# Design review: a helical minibinder on a LAGLIDADG-domain protein

The landmark of this site is a tryptophan: a broad aromatic side chain on a target helix, surrounded by isoleucines, leucines and valines, with a few acidic residues at the edges. The target is a bacterial homing endonuclease LAGLIDADG domain-containing protein, from a family of DNA-cutting enzymes named after a conserved sequence motif. The binder is an 80-residue helical minibinder. Every structure and every binding outcome below was computed by a structure prediction model that scores interfaces; none was measured.

Target sequence: MKYSLRQIIGLIIWWTEGTKAYKRKEYKNTWVYNIDVTNTNPEIIKLFLNFLRNDIGLDESRLRLQLQIHEGDNQEEIEKFWSKLTKISRNRFTKTIIRPAGNKTGKSRGTCKIRYSDKKKYLVLDSLLKDLLIQVIGA

Starting binder sequence: MKFTPEQQRNRRLIAQIRSEIERHSADTYEGKALLLVANLLDAKIIRTAARGGYTEEDREESEENRALARLVLREVRALR

In silico complex, binder last:
């Protein structure tokens, strides 16, 4: 087996819950290489960060966290929860997205997006995922 | 409710995965790995049943999801 179980899980999380490189529409021929995962489930976020920290390695100063919550949610309490869980300082949180209060969905903790901006690490991760998928599916 | 052949394939694999979770407990890394892929398979059943349709993209994704779930199941069993 080429990959450990932790590595397989991290790659699956990124494949299903992450976003891929994209072209920035404001700048011609500019690509954005972010390793992003978005989820309401704290366990998914923890598993992904554990994978990044232990298997990929990352510069903690490049980690960002963005929340999406609803009007009426306690933003400070939610930020404290995610900061403690992820060990990402609140000064690395980006601007929280606040949705209208009309329809409550998901967990009381809002939606968490982890973002790691690193082209080299993105390309490593992309290569590993493609290799895993070829090994499993032949794609 | 009746399930499509694709949904039934997911349901059968979910059953195998749940049986394996019982051997490891949900709190172990192995249990969490199995739960992740079971939820992936189950989410596809729920979405396609609610929509009442099954696109070619849904079919392709389901095949990929099952292949990854089988890999996880195989690797967890090999650790026993």
């Amino acid at each position: 087996m080429k990959y450990s179980l932790r590595q397989i899980i991290g790659l699956i999380i990124w494949w299903t819950e992450g976003t891929k490189a994209y072209k920035r529409k404001e700048y011609k021929n500019t690509w954005v290489y972010n390793i992003d995962v978005t989820n309401t489930n704290p366990e998914i976020i923890k598993l992904f960060l554990n994978f990044l920290r232990n298997d990929i390695g990352l510069d903690e100063s490049r980690l960002r966290l963005q929340l999406q919550i609803h009007e009426g949610d306690n933003q400070e309490e939610i930020e404290k929860f995610w900061s403690k869980l992820t060990k990402i300082s609140r000064n690395r949180f980006t601007k929280t997205i606040i949705r209208p209060a009309g329809n409550k969905t998901g967990k009381s903790r809002g939606t968490c997006k982890i973002r790691y901006s690193d082209k080299k690490k993105y390309l490593v991760l992309d290569s590993l995922l493609k290799d895993l998928l070829i090994q499993v599916i032949g794609a | 409710m009746k399930f499509t052949p694709e949904q039934q394939r997911n349901r059968r694999l979910i059953a195998q995965i749940r049986s394996e979770i019982e051997r490891h407990s949900a709190d172990t890394y192995e249990g969490k790995a199995l739960l992740l892929v079971a939820n992936l398979l189950d989410a596809k059943i729920i979405r396609t049943a609610a929509r009442g349709g099954y696109t070619e993209e849904d079919r392709e994704e389901s095949e990929e999801n099952r292949a990854l779930a089988r890999l996880v199941l195989r690797e967890v069993r090999a650790l026993r």

The tryptophan is the target's Trp15. In the starting design, binder helices 2 and 3 cover the site. From helix 3, Glu64 and Leu68 lie against Trp15, with Leu68 also reaching the target's Ile12, Leu133 and Val136. From helix 2, Leu36 sits on the target's Ile9 and Ile13, Leu40 meets Thr16, and Lys32 forms a salt bridge with Glu43. Helix 1 makes no steady contact with the target.

Each trial is compared with the parent, meaning the best design at that point.

## 1. A67F

Ala67, on binder helix 3, made only light contact with the target's Val136 and Ile137. The edit put a large aromatic ring in place of its methyl group.

The edit was predicted to bind more weakly, and the parent stayed as the starting design. The model gave no reliable placement for the complex, so new contacts cannot be read. The likely problem is bulk, since phenylalanine needs far more room than alanine.

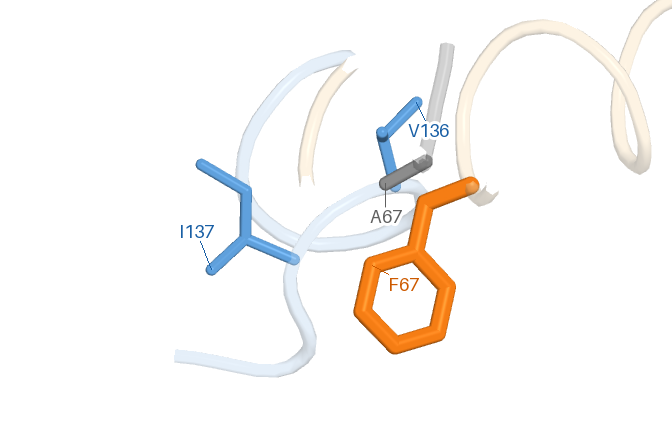
Close-up of A67F, with the old side chain in gray, the new one in orange and the target's Val136 and Ile137 in blue. Each close-up shows one of several predicted models, with close polar atoms joined by dashes; the text follows the consensus of the predictions, so the two can differ.

## 2. E22L

Glu22 is on binder helix 1 and had no steady contact with the target. The edit exchanged its charged side chain for a greasy one.

Predicted affinity increased, and E22L was carried into the parent. Leu22 did not touch the target either, although Ala67 on helix 3 now rested against the target's Val136. That one added contact is a thin explanation, and the cause remains open.

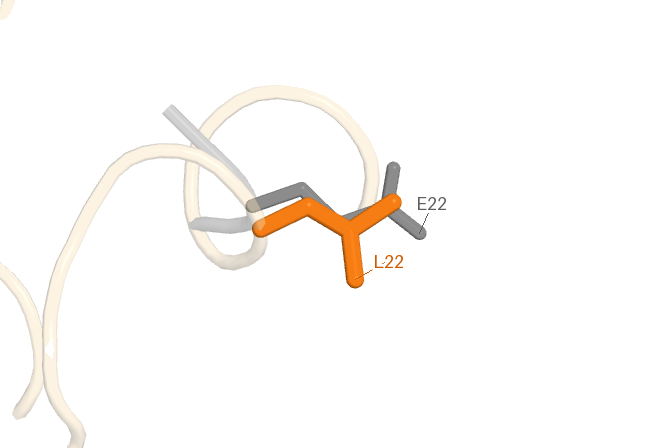
Close-up of E22L, where no target residue is close enough to be drawn.

## 3. H24G

His24, two positions along the same helix, also lacked a steady target contact. The edit removed its side chain altogether.

The variant was superior by the computed score, so the parent now held E22L/H24G. Gly24 made no target contact, and none changed elsewhere. Glycine usually loosens a helix, which makes the gain harder to account for; the contacts do not explain it.

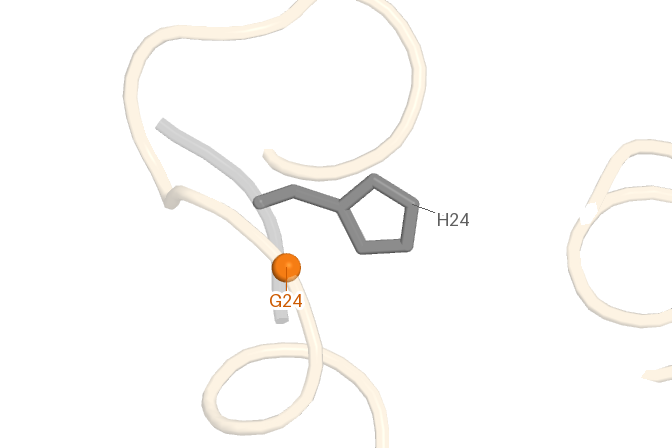
Close-up of H24G, where no target residue is close enough to be drawn.

## 4. V37E

Val37, on binder helix 2, lightly touched the target's Ile12 in a neighborhood rich in isoleucine. The edit introduced a negative charge there.

Computed binding went down sharply, and the parent was unchanged. The model could not place this variant dependably. A plausible reason is the cost of burying a charge among greasy side chains that offer it no partner.

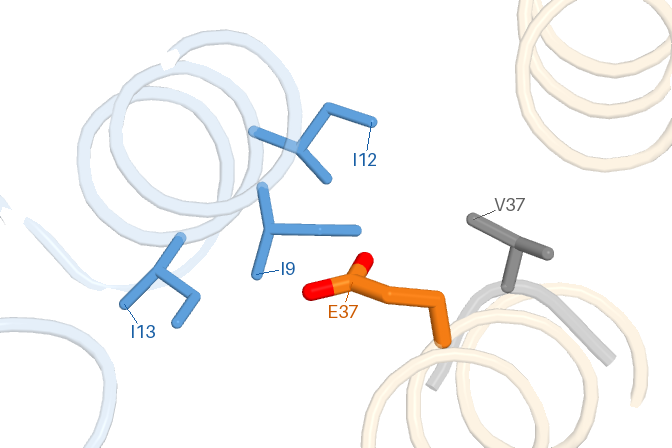
Close-up of V37E laid onto the earlier design's pose, with the target's Ile9, Ile12 and Ile13.

## 5. L40V

Leu40, one helical turn further along helix 2, packed against the target's Thr16. The edit kept the side chain nonpolar but made it shorter.

Modelled affinity fell by a large margin, leaving the parent as it was. No trustworthy arrangement of the complex emerged. Valine's shorter reach may leave a gap where leucine had filled the space.

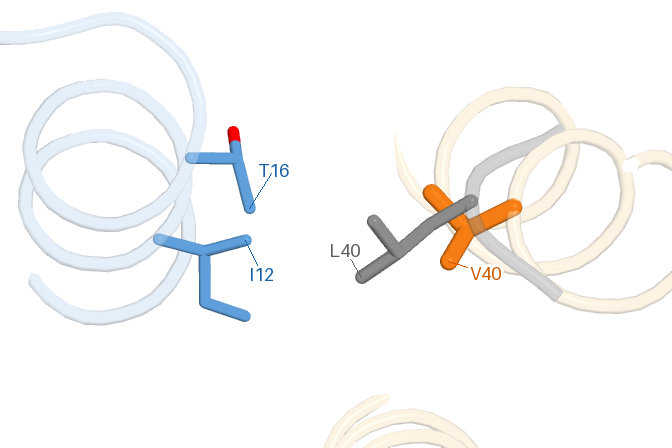
Close-up of L40V, with the target's Ile12 and Thr16.

## 6. L68M

Leu68, on binder helix 3, sat at the heart of the interface, against the target's Ile12, Trp15, Leu132, Leu133 and Val136. The edit replaced it with methionine, which is also nonpolar but longer and unbranched.

This variant was predicted to bind far more tightly, and the parent became E22L/H24G/L68M. Met68 touched the same five target residues, while Ala67 and Leu71 both lost their contact with Val136. Methionine's flexibility may let it fit better around Trp15, but the contact pattern alone does not show why the gain was so large.

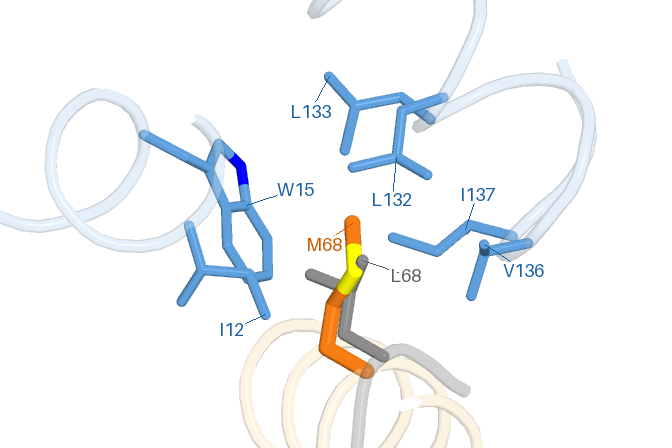
Close-up of L68M, with the target's Ile12, Trp15, Leu132, Leu133, Val136 and Ile137.

## 7. L36H

Leu36, on binder helix 2, packed on the target's Ile9 and Ile13. The edit placed a more polar, ring-shaped side chain at this spot.

By the score, the variant was inferior to the parent, which did not change. His36 kept Ile13 and picked up the target's Ile44, but gave up Ile9. Histidine's polarity is probably a poor match for a surface made of isoleucines.

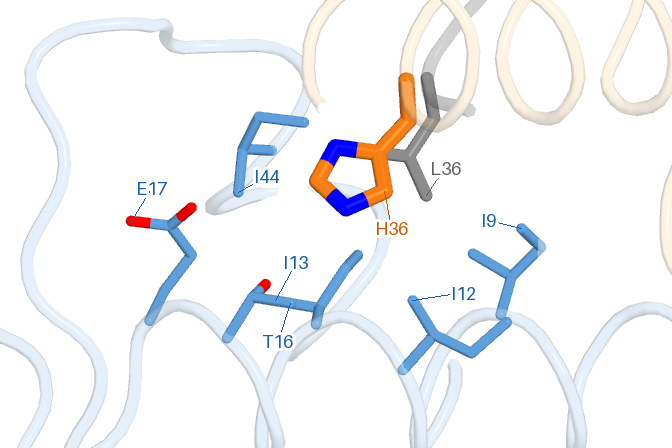
Close-up of L36H, with the target's Ile9, Ile12, Ile13, Thr16, Glu17 and Ile44.

## 8. R80Q

Arg80 is the last residue of the binder, in a loop, with no steady target contact. The edit took away its positive charge.

Predicted binding stayed about the same, and the edit was not carried forward. Gln80 made no target contact either, which fits a position away from the interface.

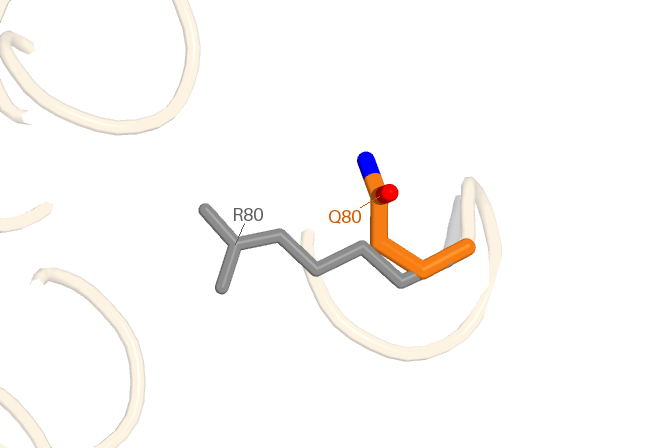
Close-up of R80Q, where no target residue is close enough to be drawn.

## 9. A33W

Ala33, on binder helix 2, fitted closely against the target's Leu5 and Ile9. The edit swapped one of the smallest side chains for the largest.

The variant was predicted to bind much more weakly, and the parent held. The model offered no dependable pose. Where a methyl group already lies against the target, an indole ring would probably push the two surfaces apart.

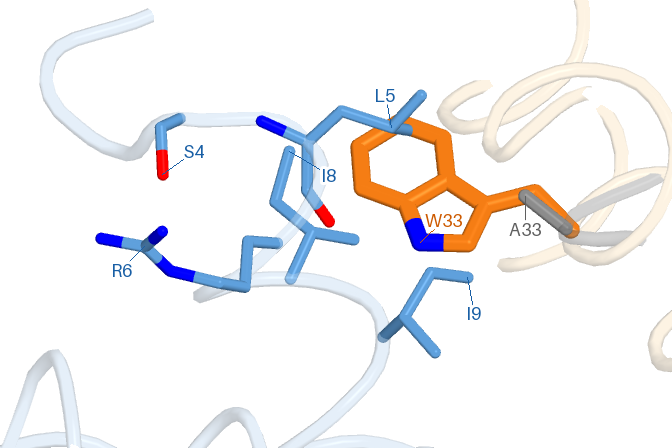
Close-up of A33W laid onto the earlier design's pose, with the target's Ser4, Leu5, Arg6, Ile8 and Ile9.

## 10. Y29H

Tyr29, near the start of binder helix 2, packed on the target's Leu5, Arg6 and Leu47. The edit substituted a smaller, more polar ring.

Predicted affinity decreased greatly, so Tyr29 remained in the parent. The complex could not be placed with any assurance. Histidine likely offers too little nonpolar surface to replace tyrosine beside two leucines.

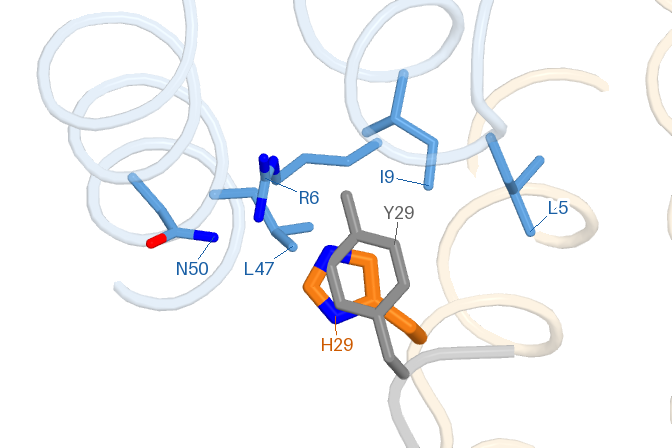
Close-up of Y29H, with the target's Leu5, Arg6, Ile9, Leu47 and Asn50.

## 11. E75S

Glu75, toward the end of binder helix 3, lay against the target's Met1. The edit shortened the side chain and removed its charge.

Computed binding dropped steeply, and the parent was kept. Ser75 lost Met1 and had only slight contact with the target's Leu5 and Ile8. Its short side chain probably cannot cover what glutamate's longer one did.

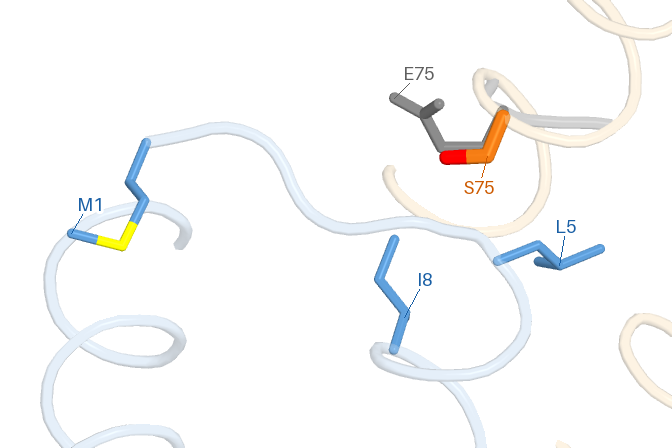
Close-up of E75S, with the target's Met1, Leu5 and Ile8.

## 12. E64Q

Glu64, on binder helix 3, packed on the target's Trp15 and Ile137. The edit kept nearly the same size and shape but neutralized the charge.

There was no real difference in predicted binding, and the parent retained Glu64. Gln64 rested on the same two target residues. At this position, then, the body of the side chain seems to matter more than its charge.

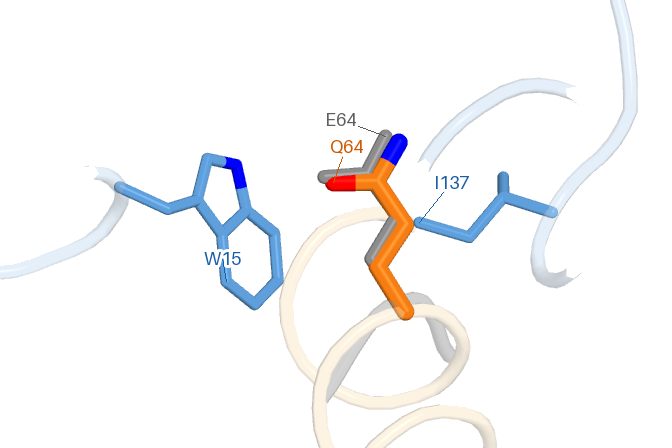
Close-up of E64Q, with the target's Trp15 and Ile137.

## 13. L71I

Leu71, on binder helix 3, packed on the target's Met1 and Ile8. The edit moved the side chain's branch point closer to the backbone without changing its size or greasiness.

The variant was far inferior by the computed score, and the parent stood. Ile71 kept Met1 and gained Val136 but lost Ile8, while Met68 lost its contact with the target's Leu133. The altered shape may have disturbed the packing around it.

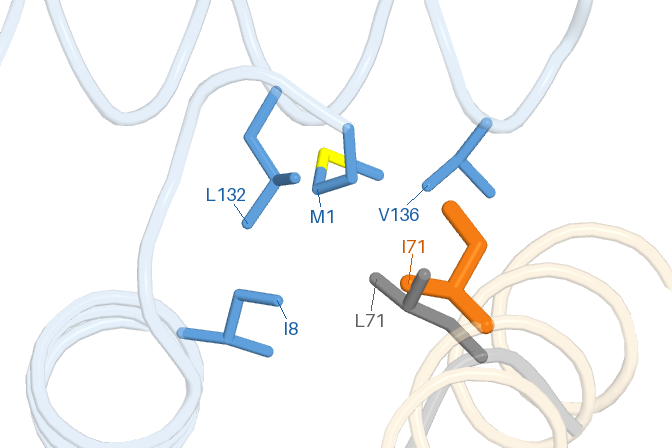
Close-up of L71I, with the target's Met1, Ile8, Leu132 and Val136.

## 14. V72T

Val72, next along helix 3, packed on the target's Ile9. The edit preserved the side chain's shape but exchanged a methyl for a hydroxyl.

This variant was predicted to bind more tightly, making the parent E22L/H24G/L68M/V72T. The whole pose shifted. Thr72 only grazed the target's Ile12, while Glu30 and Leu34 came onto Leu5 and Ala33 onto Leu47. Tyr29 left Leu5 and Arg6, and the salt bridge from Lys32 to the target's Glu43 was lost. The gain probably reflects the new pose more than any contact made by threonine.

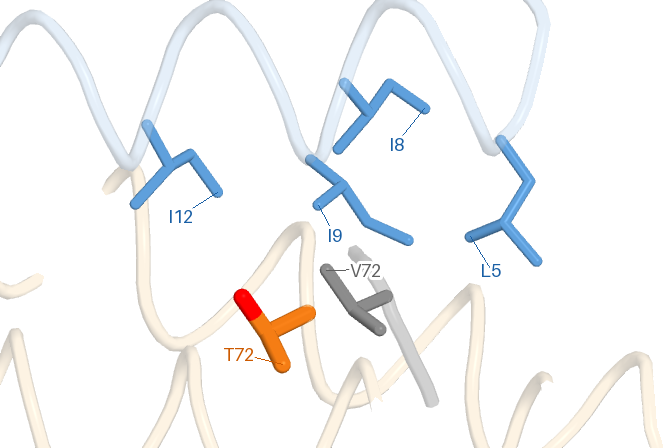
Close-up of V72T, with the target's Leu5, Ile8, Ile9 and Ile12.

## 15. L71I

In the shifted pose, Leu71 packed on the target's Ile8, Leu132 and Val136. The edit was the same one made in trial 13, now on a different parent.

This time the computed outcome was level with the parent, which was left unchanged. Ile71 held all three contacts, though Met68 lost its hold on Leu132. The new pose seems to tolerate either branched shape.

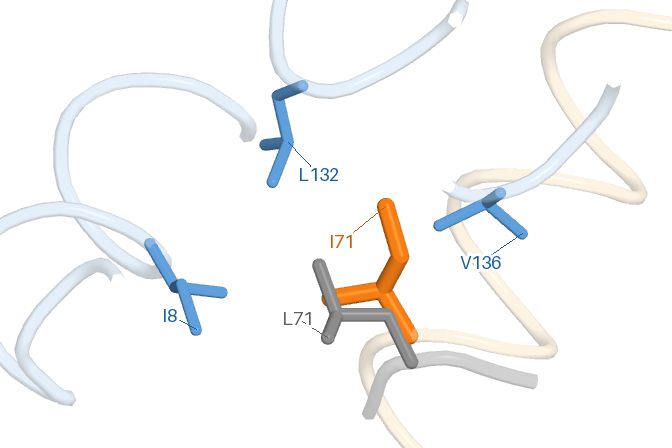
Close-up of L71I in the later parent, with the target's Ile8, Leu132 and Val136.

## 16. A33G

Ala33 now lay against the target's Leu47. The edit removed its methyl group.

Modelled binding weakened severely, and Ala33 stayed in the parent. No reliable pose was found. Glycine loses the small nonpolar contact and also tends to loosen a helix; either could contribute.

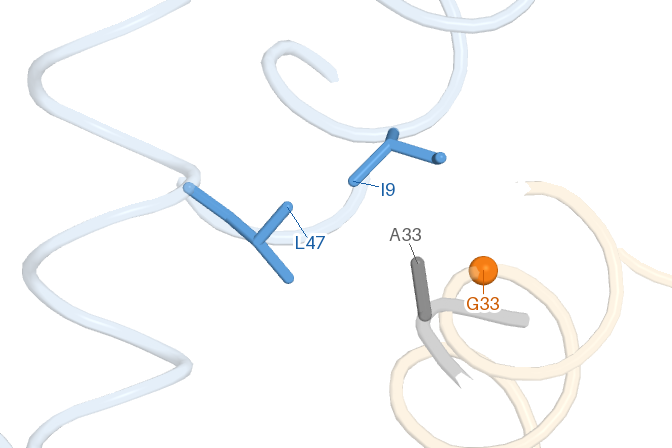
Close-up of A33G laid onto the earlier design's pose, with the target's Ile9 and Leu47.

## 17. E75V

Glu75 had moved onto the target's Leu5 and Ile8. The edit offered these two greasy residues a nonpolar but shorter partner.

Predicted affinity again fell far below the parent's, so Glu75 was retained. The model did not settle on a credible complex. Since serine also failed here, the length of glutamate's side chain may be what counts.

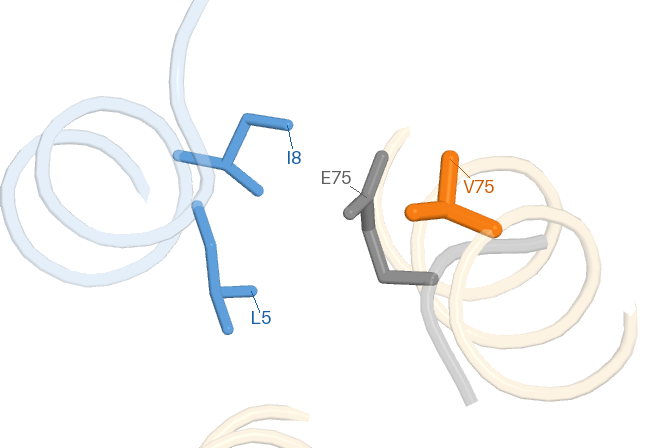
Close-up of E75V laid onto the earlier design's pose, with the target's Leu5 and Ile8.

## 18. R47I

Arg47, on binder helix 2, formed a salt bridge with the target's Glu17, and its side chain hydrogen-bonded to the backbone of Thr16. The edit replaced it with a nonpolar side chain.

The variant was predicted to bind far more weakly, and the parent kept its arginine. The complex had no dependable placement. Isoleucine can form neither interaction, which probably leaves Glu17 without its charged partner.

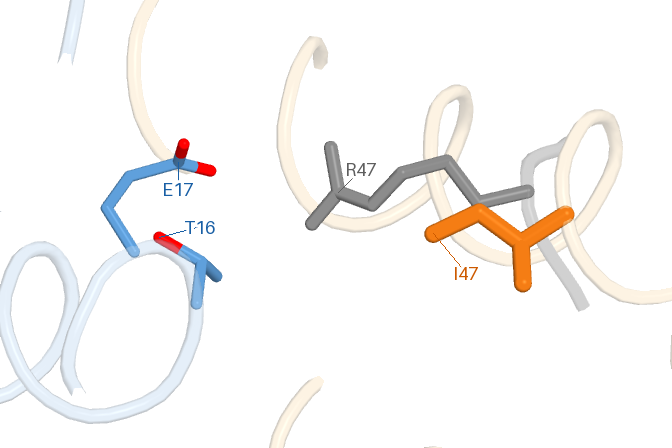
Close-up of R47I laid onto the earlier design's pose, with the target's Thr16 and Glu17.

## 19. L36I

Leu36 now packed on the target's Glu43 and Ile44. The edit kept its size and greasiness but moved the branch point.

Computed binding went down by a wide margin, and the parent was unchanged. Ile36 kept Ile44 but lost Glu43. Elsewhere, Ala33 lost Leu47 and Glu61 lost Trp15. Leucine's particular shape probably helps helix 2 sit properly.

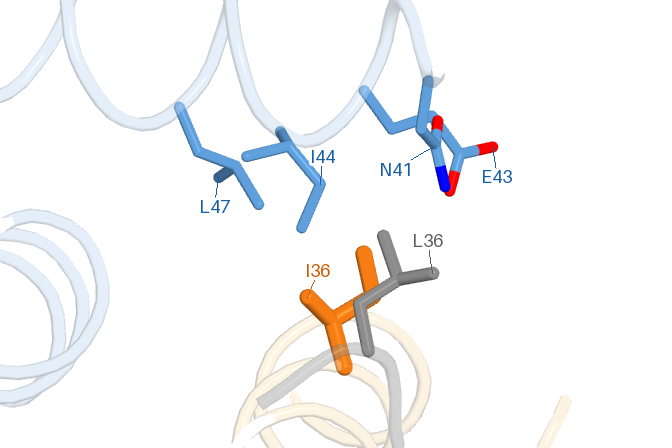
Close-up of L36I, with the target's Asn41, Glu43, Ile44 and Leu47.

## The best design

The best design overall is the parent set in trial 14, carrying E22L/H24G/L68M/V72T. It is predicted to bind far more tightly than the starting design, in a pose the model holds with confidence.

Final binder sequence: MKFTPEQQRNRRLIAQIRSEILRGSADTYEGKALLLVANLLDAKIIRTAARGGYTEEDREESEENRAMARLTLREVRALR

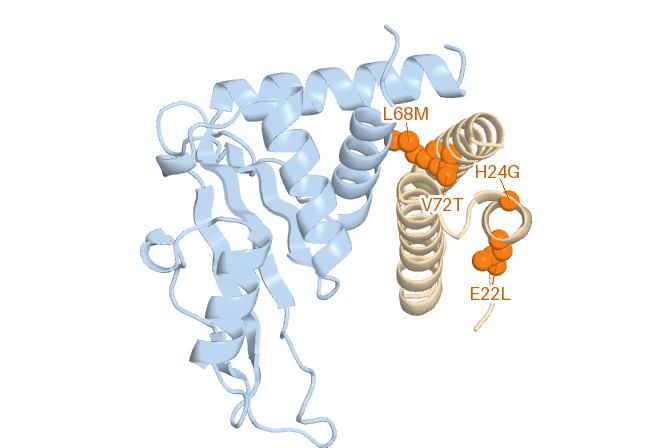
The whole final complex, with the target in pale blue, the binder in pale orange and the side chains that differ from the start as orange spheres.

## What this target wants from a binder

The predictions favor a nonpolar center built around the target's Trp15. Position 68 carries much of it, and methionine was strongly preferred to leucine there. On helix 2, position 40 favors leucine over the shorter valine, position 36 favors leucine over both histidine and isoleucine, and position 37 should stay free of negative charge.

Close-fitting spots need small side chains. Position 33 favors alanine, with tryptophan and glycine both much worse, though each was tried in a different pose. Phenylalanine at position 67 was also unfavorable.

At the edges, polar side chains earn their place. Arg47 answers the target's Glu17 and is worth keeping. Glu75 outperformed serine and valine, so a long side chain looks useful there. At position 64, glutamate and glutamine were equivalent before the pose shifted.

Some lessons depend on the pose. Leu71 could not be exchanged for isoleucine at first, but could be later. Tyr29 mattered before the shift, yet it has since lost its main contacts and has not been retested. Threonine at position 72 came with that shift, so its benefit may not transfer to another pose. The gains from Leu22 and Gly24, away from the interface, are worth keeping in this design, but they have no clear explanation and do not make a general rule.